The target is a nuclear transport factor 2 family protein from an unclassified Bradyrhizobium.

Target sequence: MSSAESVIAGELAKWSDAFAHNDWNALTQLYSLNALLYGSAPQLFHGEGIKSYFNALPPLSGAKASFSGVKVVPIGSTLINVAGIVSFSIPTRLESLAFRITLVYVIEEGAWKIISHHVSQKAA

Starting minibinder sequence: MNLLAMSPEELAEELRRRARTMKPGAFFSLLFELDDNTTSPETKAALERVAAEVGREDEEMKFYAQLFLGPQ

Every structure here is predicted, and every binding outcome is inferred from those models rather than measured.

The first candidate carries F32I, in the binder's second helix, where Phe32 rests against the target's Ser40, Leu97, Phe99 and Gln121. Predicted affinity is far lower than for the starting design. No reliable binding mode emerges, which suggests that a β-branched side chain cannot stand in for the flat ring.

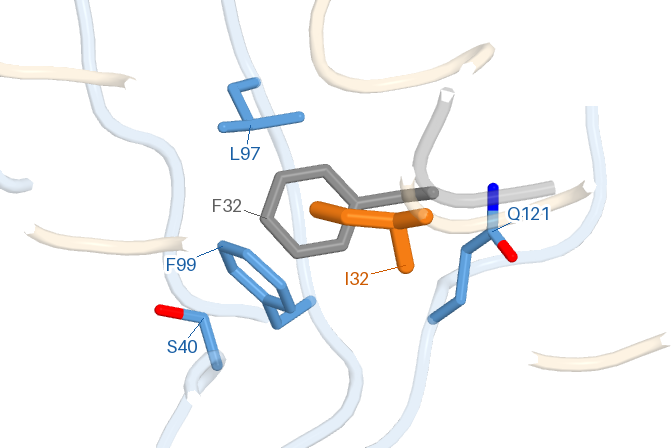
F32I is shown with the old side chain in gray, the new one in orange, and target residues Ser40, Leu97, Phe99 and Gln121 in blue. These views use one predicted model apiece and draw its polar contacts as dashes; the discussion ignores those that don't recur across predictions.

F32L replaces the same ring, over the target's Leu97 and Phe99, with leucine. This candidate also comes out far behind in the prediction. The complex is again uncertain, and since leucine suits helices well, loss of the ring is a likelier cause than β-branching.

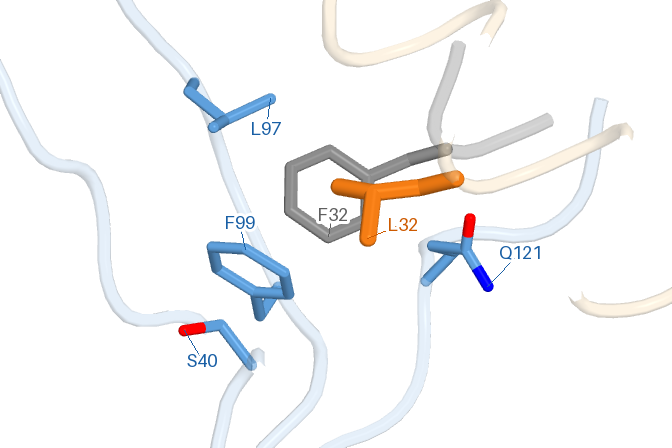
F32L is shown beside target Ser40, Leu97, Phe99 and Gln121.

In the binder's fourth helix, F68L changes a phenylalanine that only grazes the target's Ala41 and Pro42. The modelled interaction gets weaker. Leu68 brushes those residues and Ser40, while the binder's Gln66 gains a hydrogen bond to the backbone of target Ala56. These contacts do not explain the loss.

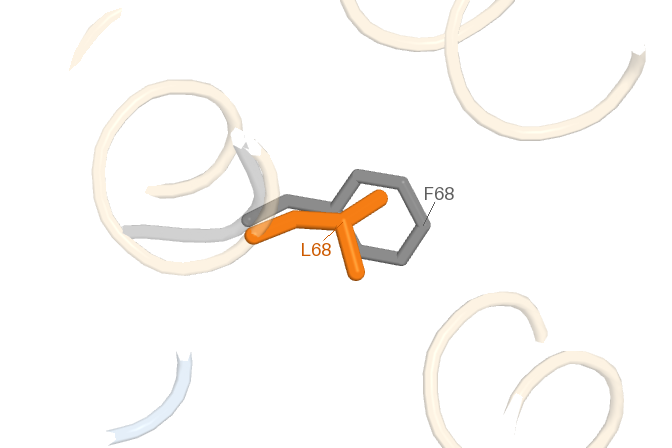
F68L is shown with no target residue near enough to draw.

E59L+L67M+L69A alters the same helix. Glu59 skims target Leu60, Leu67 touches target Phe88 and forms backbone hydrogen bonds with Ser40 and Ala41, and the backbone of Leu69 bonds to target Gln43. The candidate is far inferior by the score to the starting design. It cannot be placed with confidence; the new side chains may support those backbone bonds poorly, but no single substitution can be blamed.

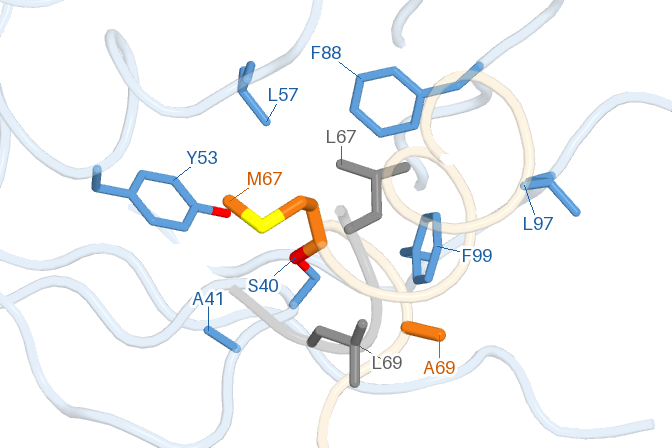
L67M+L69A is shown among target residues including Ser40, Ala41 and Phe88.

Q66F replaces a fourth-helix glutamine that lies against the target's Ala56, Leu57 and Pro58. Predicted affinity is far higher, and this becomes the best design so far. Phe66 keeps those neighbours and reaches target Tyr53, although the backbone bond from binder Ala26 to target Glu95 disappears. This largely nonpolar patch probably suits an aromatic ring better than an amide, which is costly to strip of water.

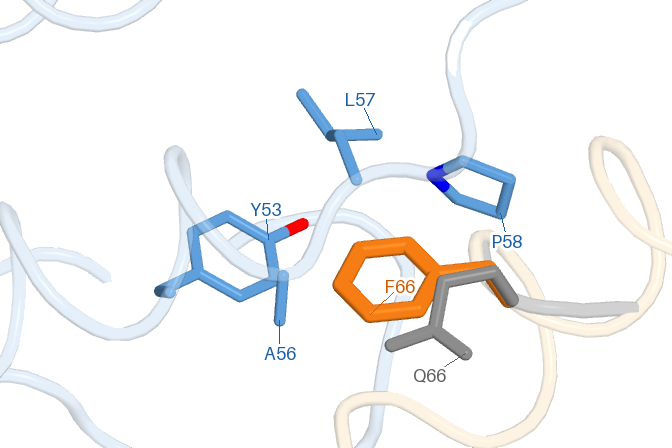
Q66F is shown with target Tyr53, Ala56, Leu57 and Pro58.

With Phe66 in place, the next candidate adds Y64L+F68D+G70W. Tyr64 contacts the target's Ile90 and Leu97, while Phe68 and the loop residue Gly70 lightly touch the target loop around Ala41. The modelled interaction gets much weaker, and no dependable complex is found. Lost aromatic packing, a new charge or bulk in place of glycine could each be responsible.

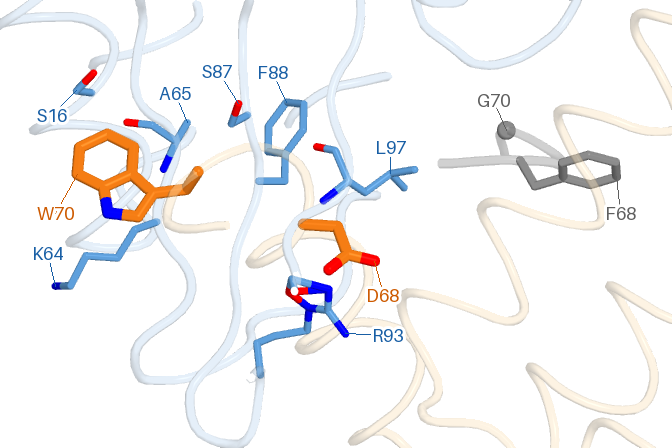
F68D+G70W is overlaid on the earlier design's pose, with target residues including Phe88, Arg93, Glu95 and Leu97.

F66I exchanges the ring lying on target Tyr53, Ala56, Leu57 and Pro58 for isoleucine. It is expected to reduce affinity greatly. Ile66 retains Ala56 and Leu57 but loses Tyr53 and Pro58, so hydrophobicity alone seems insufficient: the side chain apparently has to span the patch.

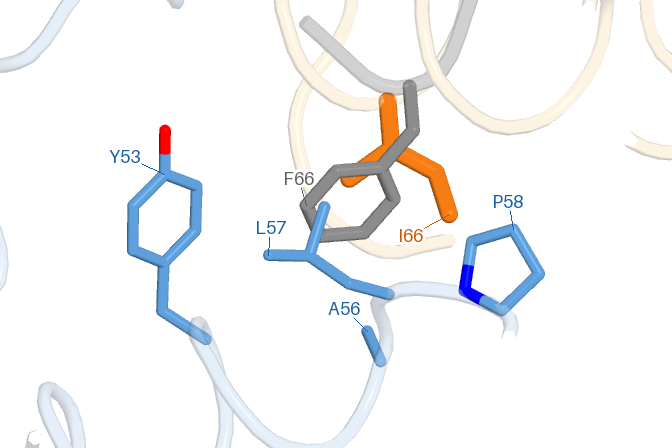
F66I is shown against target Tyr53, Ala56, Leu57 and Pro58.

E59L, now alone, changes a glutamate at the fringe of the target's Pro59 and Leu60. Predicted affinity is about the same, and the substitution is not kept. Leu59 still only skims Leu60, although binder Ala26 regains its bond to target Glu95 and binder Phe63 meets target Ala63. This tolerance points to L67M, L69A or both as the trouble in the earlier combination.

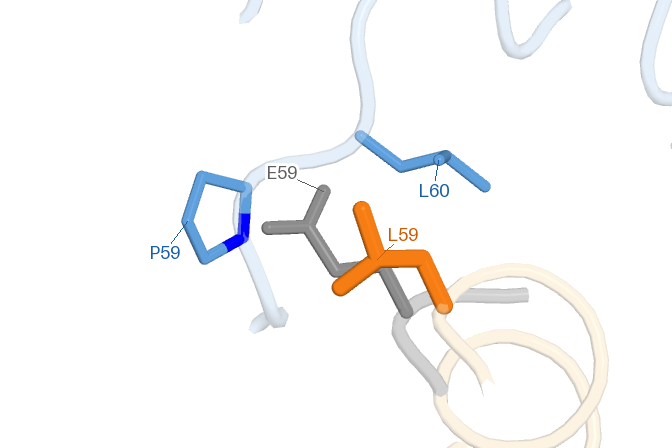
E59L is shown near target Pro59 and Leu60.

L67R puts arginine where leucine touches target Phe88 and bonds through its backbone to Ser40 and Ala41. The candidate comes out far behind the best design so far in the prediction. No trustworthy arrangement results, plausibly because a charged group is hard to accommodate in these aromatic surroundings.

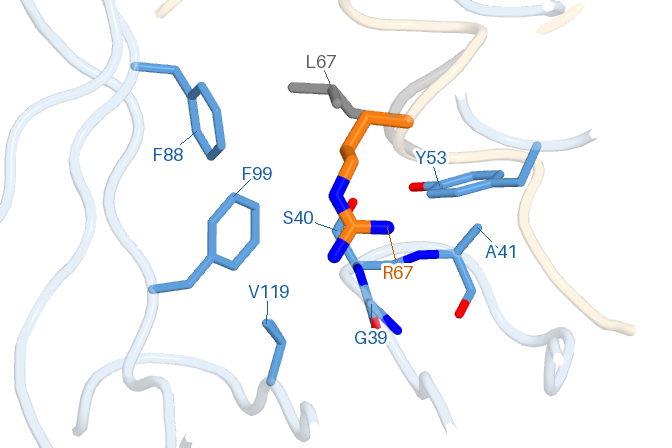
L67R is overlaid on the earlier design's pose, with target residues including Ser40, Tyr53, Phe88 and Phe99.

F63L shrinks a fourth-helix residue nestled among the target's Phe19, Leu60, Phe88 and Ile90. The candidate is about level by the score, so Phe63 stays. Leu63 holds only Phe19 and Leu60, but binder Tyr64 now packs against target Phe88 and hydrogen-bonds to its backbone, and binder Pro24 meets target Glu95. These gains may offset the lost packing.

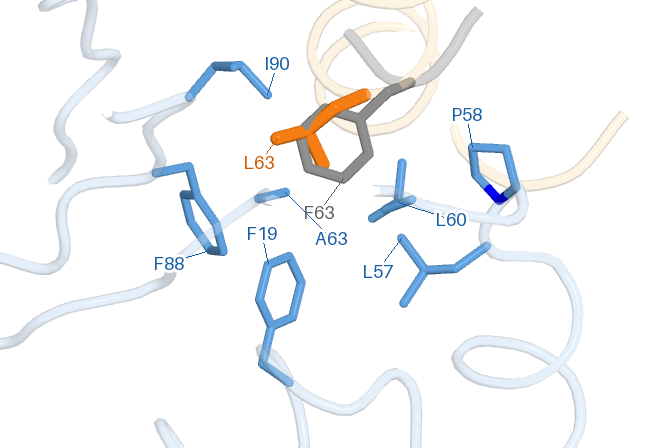
F63L is shown among target residues including Phe19, Leu60, Phe88 and Ile90.

E59G+L67F+F68S changes the leucine beside target Phe88 together with Glu59 and Phe68, which make only glancing contacts. Predicted affinity is far lower, and the binder's placement is unresolved. Glycine and serine both favor helices less than the residues they replace and may loosen the fourth helix, though this candidate cannot separate the three effects.

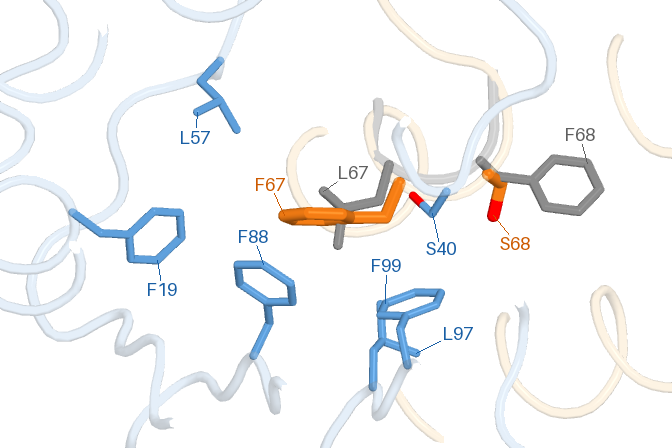
L67F+F68S is shown with target residues including Phe19, Phe88, Leu97 and Phe99.

In the binder's C-terminal loop, P71H replaces a proline seated against the target's Phe45 and Tyr53. The candidate is far inferior by the score and yields no convincing complex. Proline both restricts the backbone and stacks well on aromatic faces, and histidine probably fails to reproduce that fit.

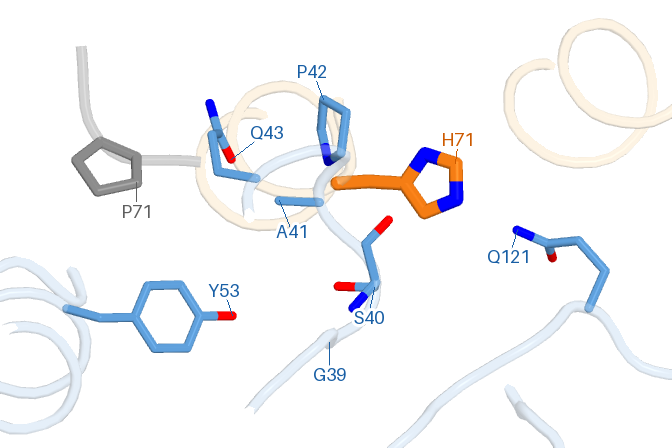
P71H is overlaid on the earlier design's pose, with target residues including Pro42, Gln43 and Tyr53.

L67F by itself enlarges the leucine that touches target Phe88 and bonds to Ser40 and Ala41. It comes out ahead in the prediction and joins Q66F in the best design so far. Phe67 preserves those interactions and extends to the target's Leu97 and Phe99, apparently filling the hydrophobic space more fully. Elsewhere, binder Ala26, Glu59 and Phe63 gain contacts with target Glu95, Leu60 and Leu57, respectively. The loss with E59G+L67F+F68S therefore probably involved one or both of the other substitutions.

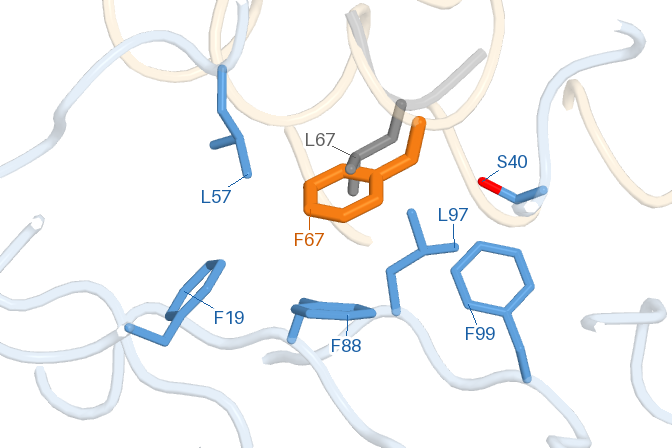
L67F is shown with target Phe19, Ser40, Leu57, Phe88, Leu97 and Phe99.

Y64F removes the hydroxyl from the ring that leans on target Ile90 and Leu97. The modelled interaction is essentially unchanged, and tyrosine is retained. Phe64 makes the same contacts, although binder Ala26 loses its bond to target Glu95. The hydroxyl appears to contribute little in this design.

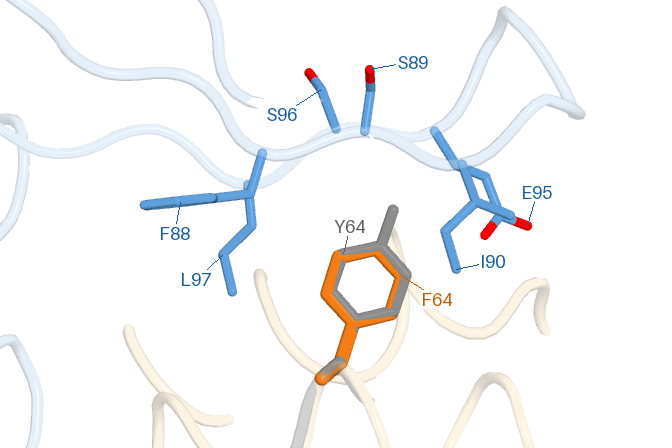
Y64F is shown beside target residues including Phe88, Ile90 and Leu97.

Near the start of the binder's second helix, G25P replaces a glycine whose backbone hydrogen-bonds to target Glu95. Predicted affinity hardly moves, and the candidate is set aside. Proline, lacking an amide hydrogen, instead rests on Glu95 and Ser96, and binder Lys23 gains a salt bridge to Glu95. Binder Ala26 loses its bond to Glu95 and Tyr64 its contact with target Ile90, so gains and losses may cancel.

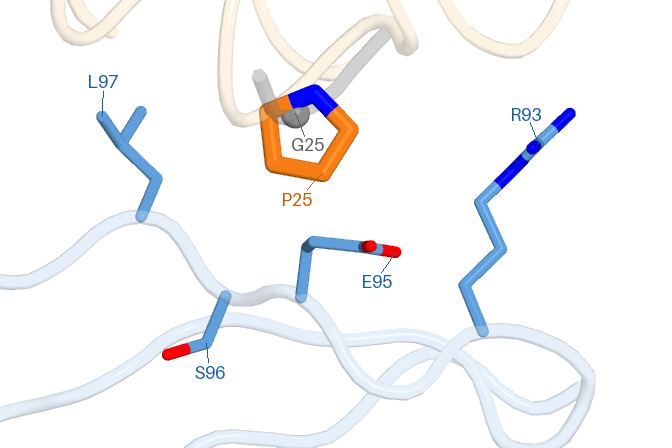
G25P is shown with target Arg93, Glu95, Ser96 and Leu97.

K23T+G25P+F32H combines that proline with two other substitutions. Beforehand, the loop residue Lys23 bonds to the backbone of target Arg93 and touches Glu95, Gly25 bonds to Glu95, and Phe32 covers target Ser40, Leu97, Phe99 and Gln121. The candidate is superior by the score, and all three substitutions are kept.

Thr23 hydrogen-bonds to target Glu95, and binder residues 23 to 25 settle against the loop carrying Arg93, Glu95 and Ser96. Binder Glu60 gains a hydrogen bond to target Thr92, and Tyr64 one to the backbone of target Phe88, while the Ala26 bond and the packing of Glu60 on Arg93 are lost. His32 keeps Leu97 and Phe99, perhaps because it offers the flat ring that isoleucine and leucine lack. G25P alone was neutral and the others were not tried singly, so the credit belongs to the set.

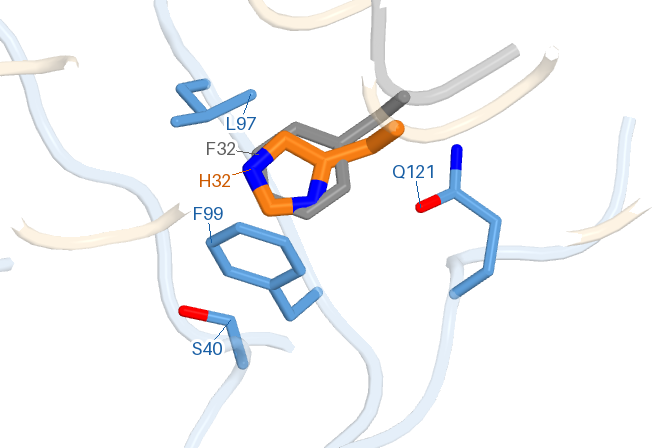
F32H is shown with target Ser40, Leu97, Phe99 and Gln121.

The best design overall carries K23T+G25P+F32H+Q66F+L67F, with a confidently modelled interface and far higher predicted affinity than the start.

Final sequence: MNLLAMSPEELAEELRRRARTMTPPAFFSLLHELDDNTTSPETKAALERVAAEVGREDEEMKFYAFFFLGPQ

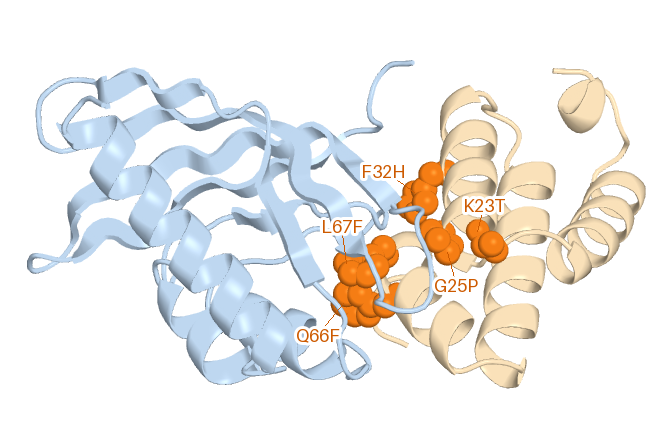
The whole final complex is shown with the target in pale blue, the binder in pale orange and the side chains that differ from the start as orange spheres.

Against this target, the predictions favor a binder whose fourth helix presents a broad aromatic face. The clearest gains come from phenylalanine at position 66, spanning the target's Tyr53 to Pro58, and at position 67, which ends up among the target's Phe19, Phe88 and Phe99. Binder positions 63 and 64 extend this hydrophobic surface and tolerate leucine and phenylalanine, respectively. The backbone at 67 and 69 bonds to the target's Ser40, Ala41 and Gln43.

Around that core, the models favor proline at binder position 71 against target Phe45 and Tyr53, and a flat ring at 32 over target Leu97 and Phe99. The target's polar loop from Thr92 to Ser96 is met by binder Glu60, which forms a salt bridge with Arg93, and by Thr23 and Pro25, whose benefit is seen only together with His32.

The predictions argue against isoleucine or leucine at binder position 32, isoleucine at 66, arginine at 67 and histidine at 71. They also favor keeping Phe68: it scarcely meets the target, yet every candidate that replaces it has lower predicted affinity.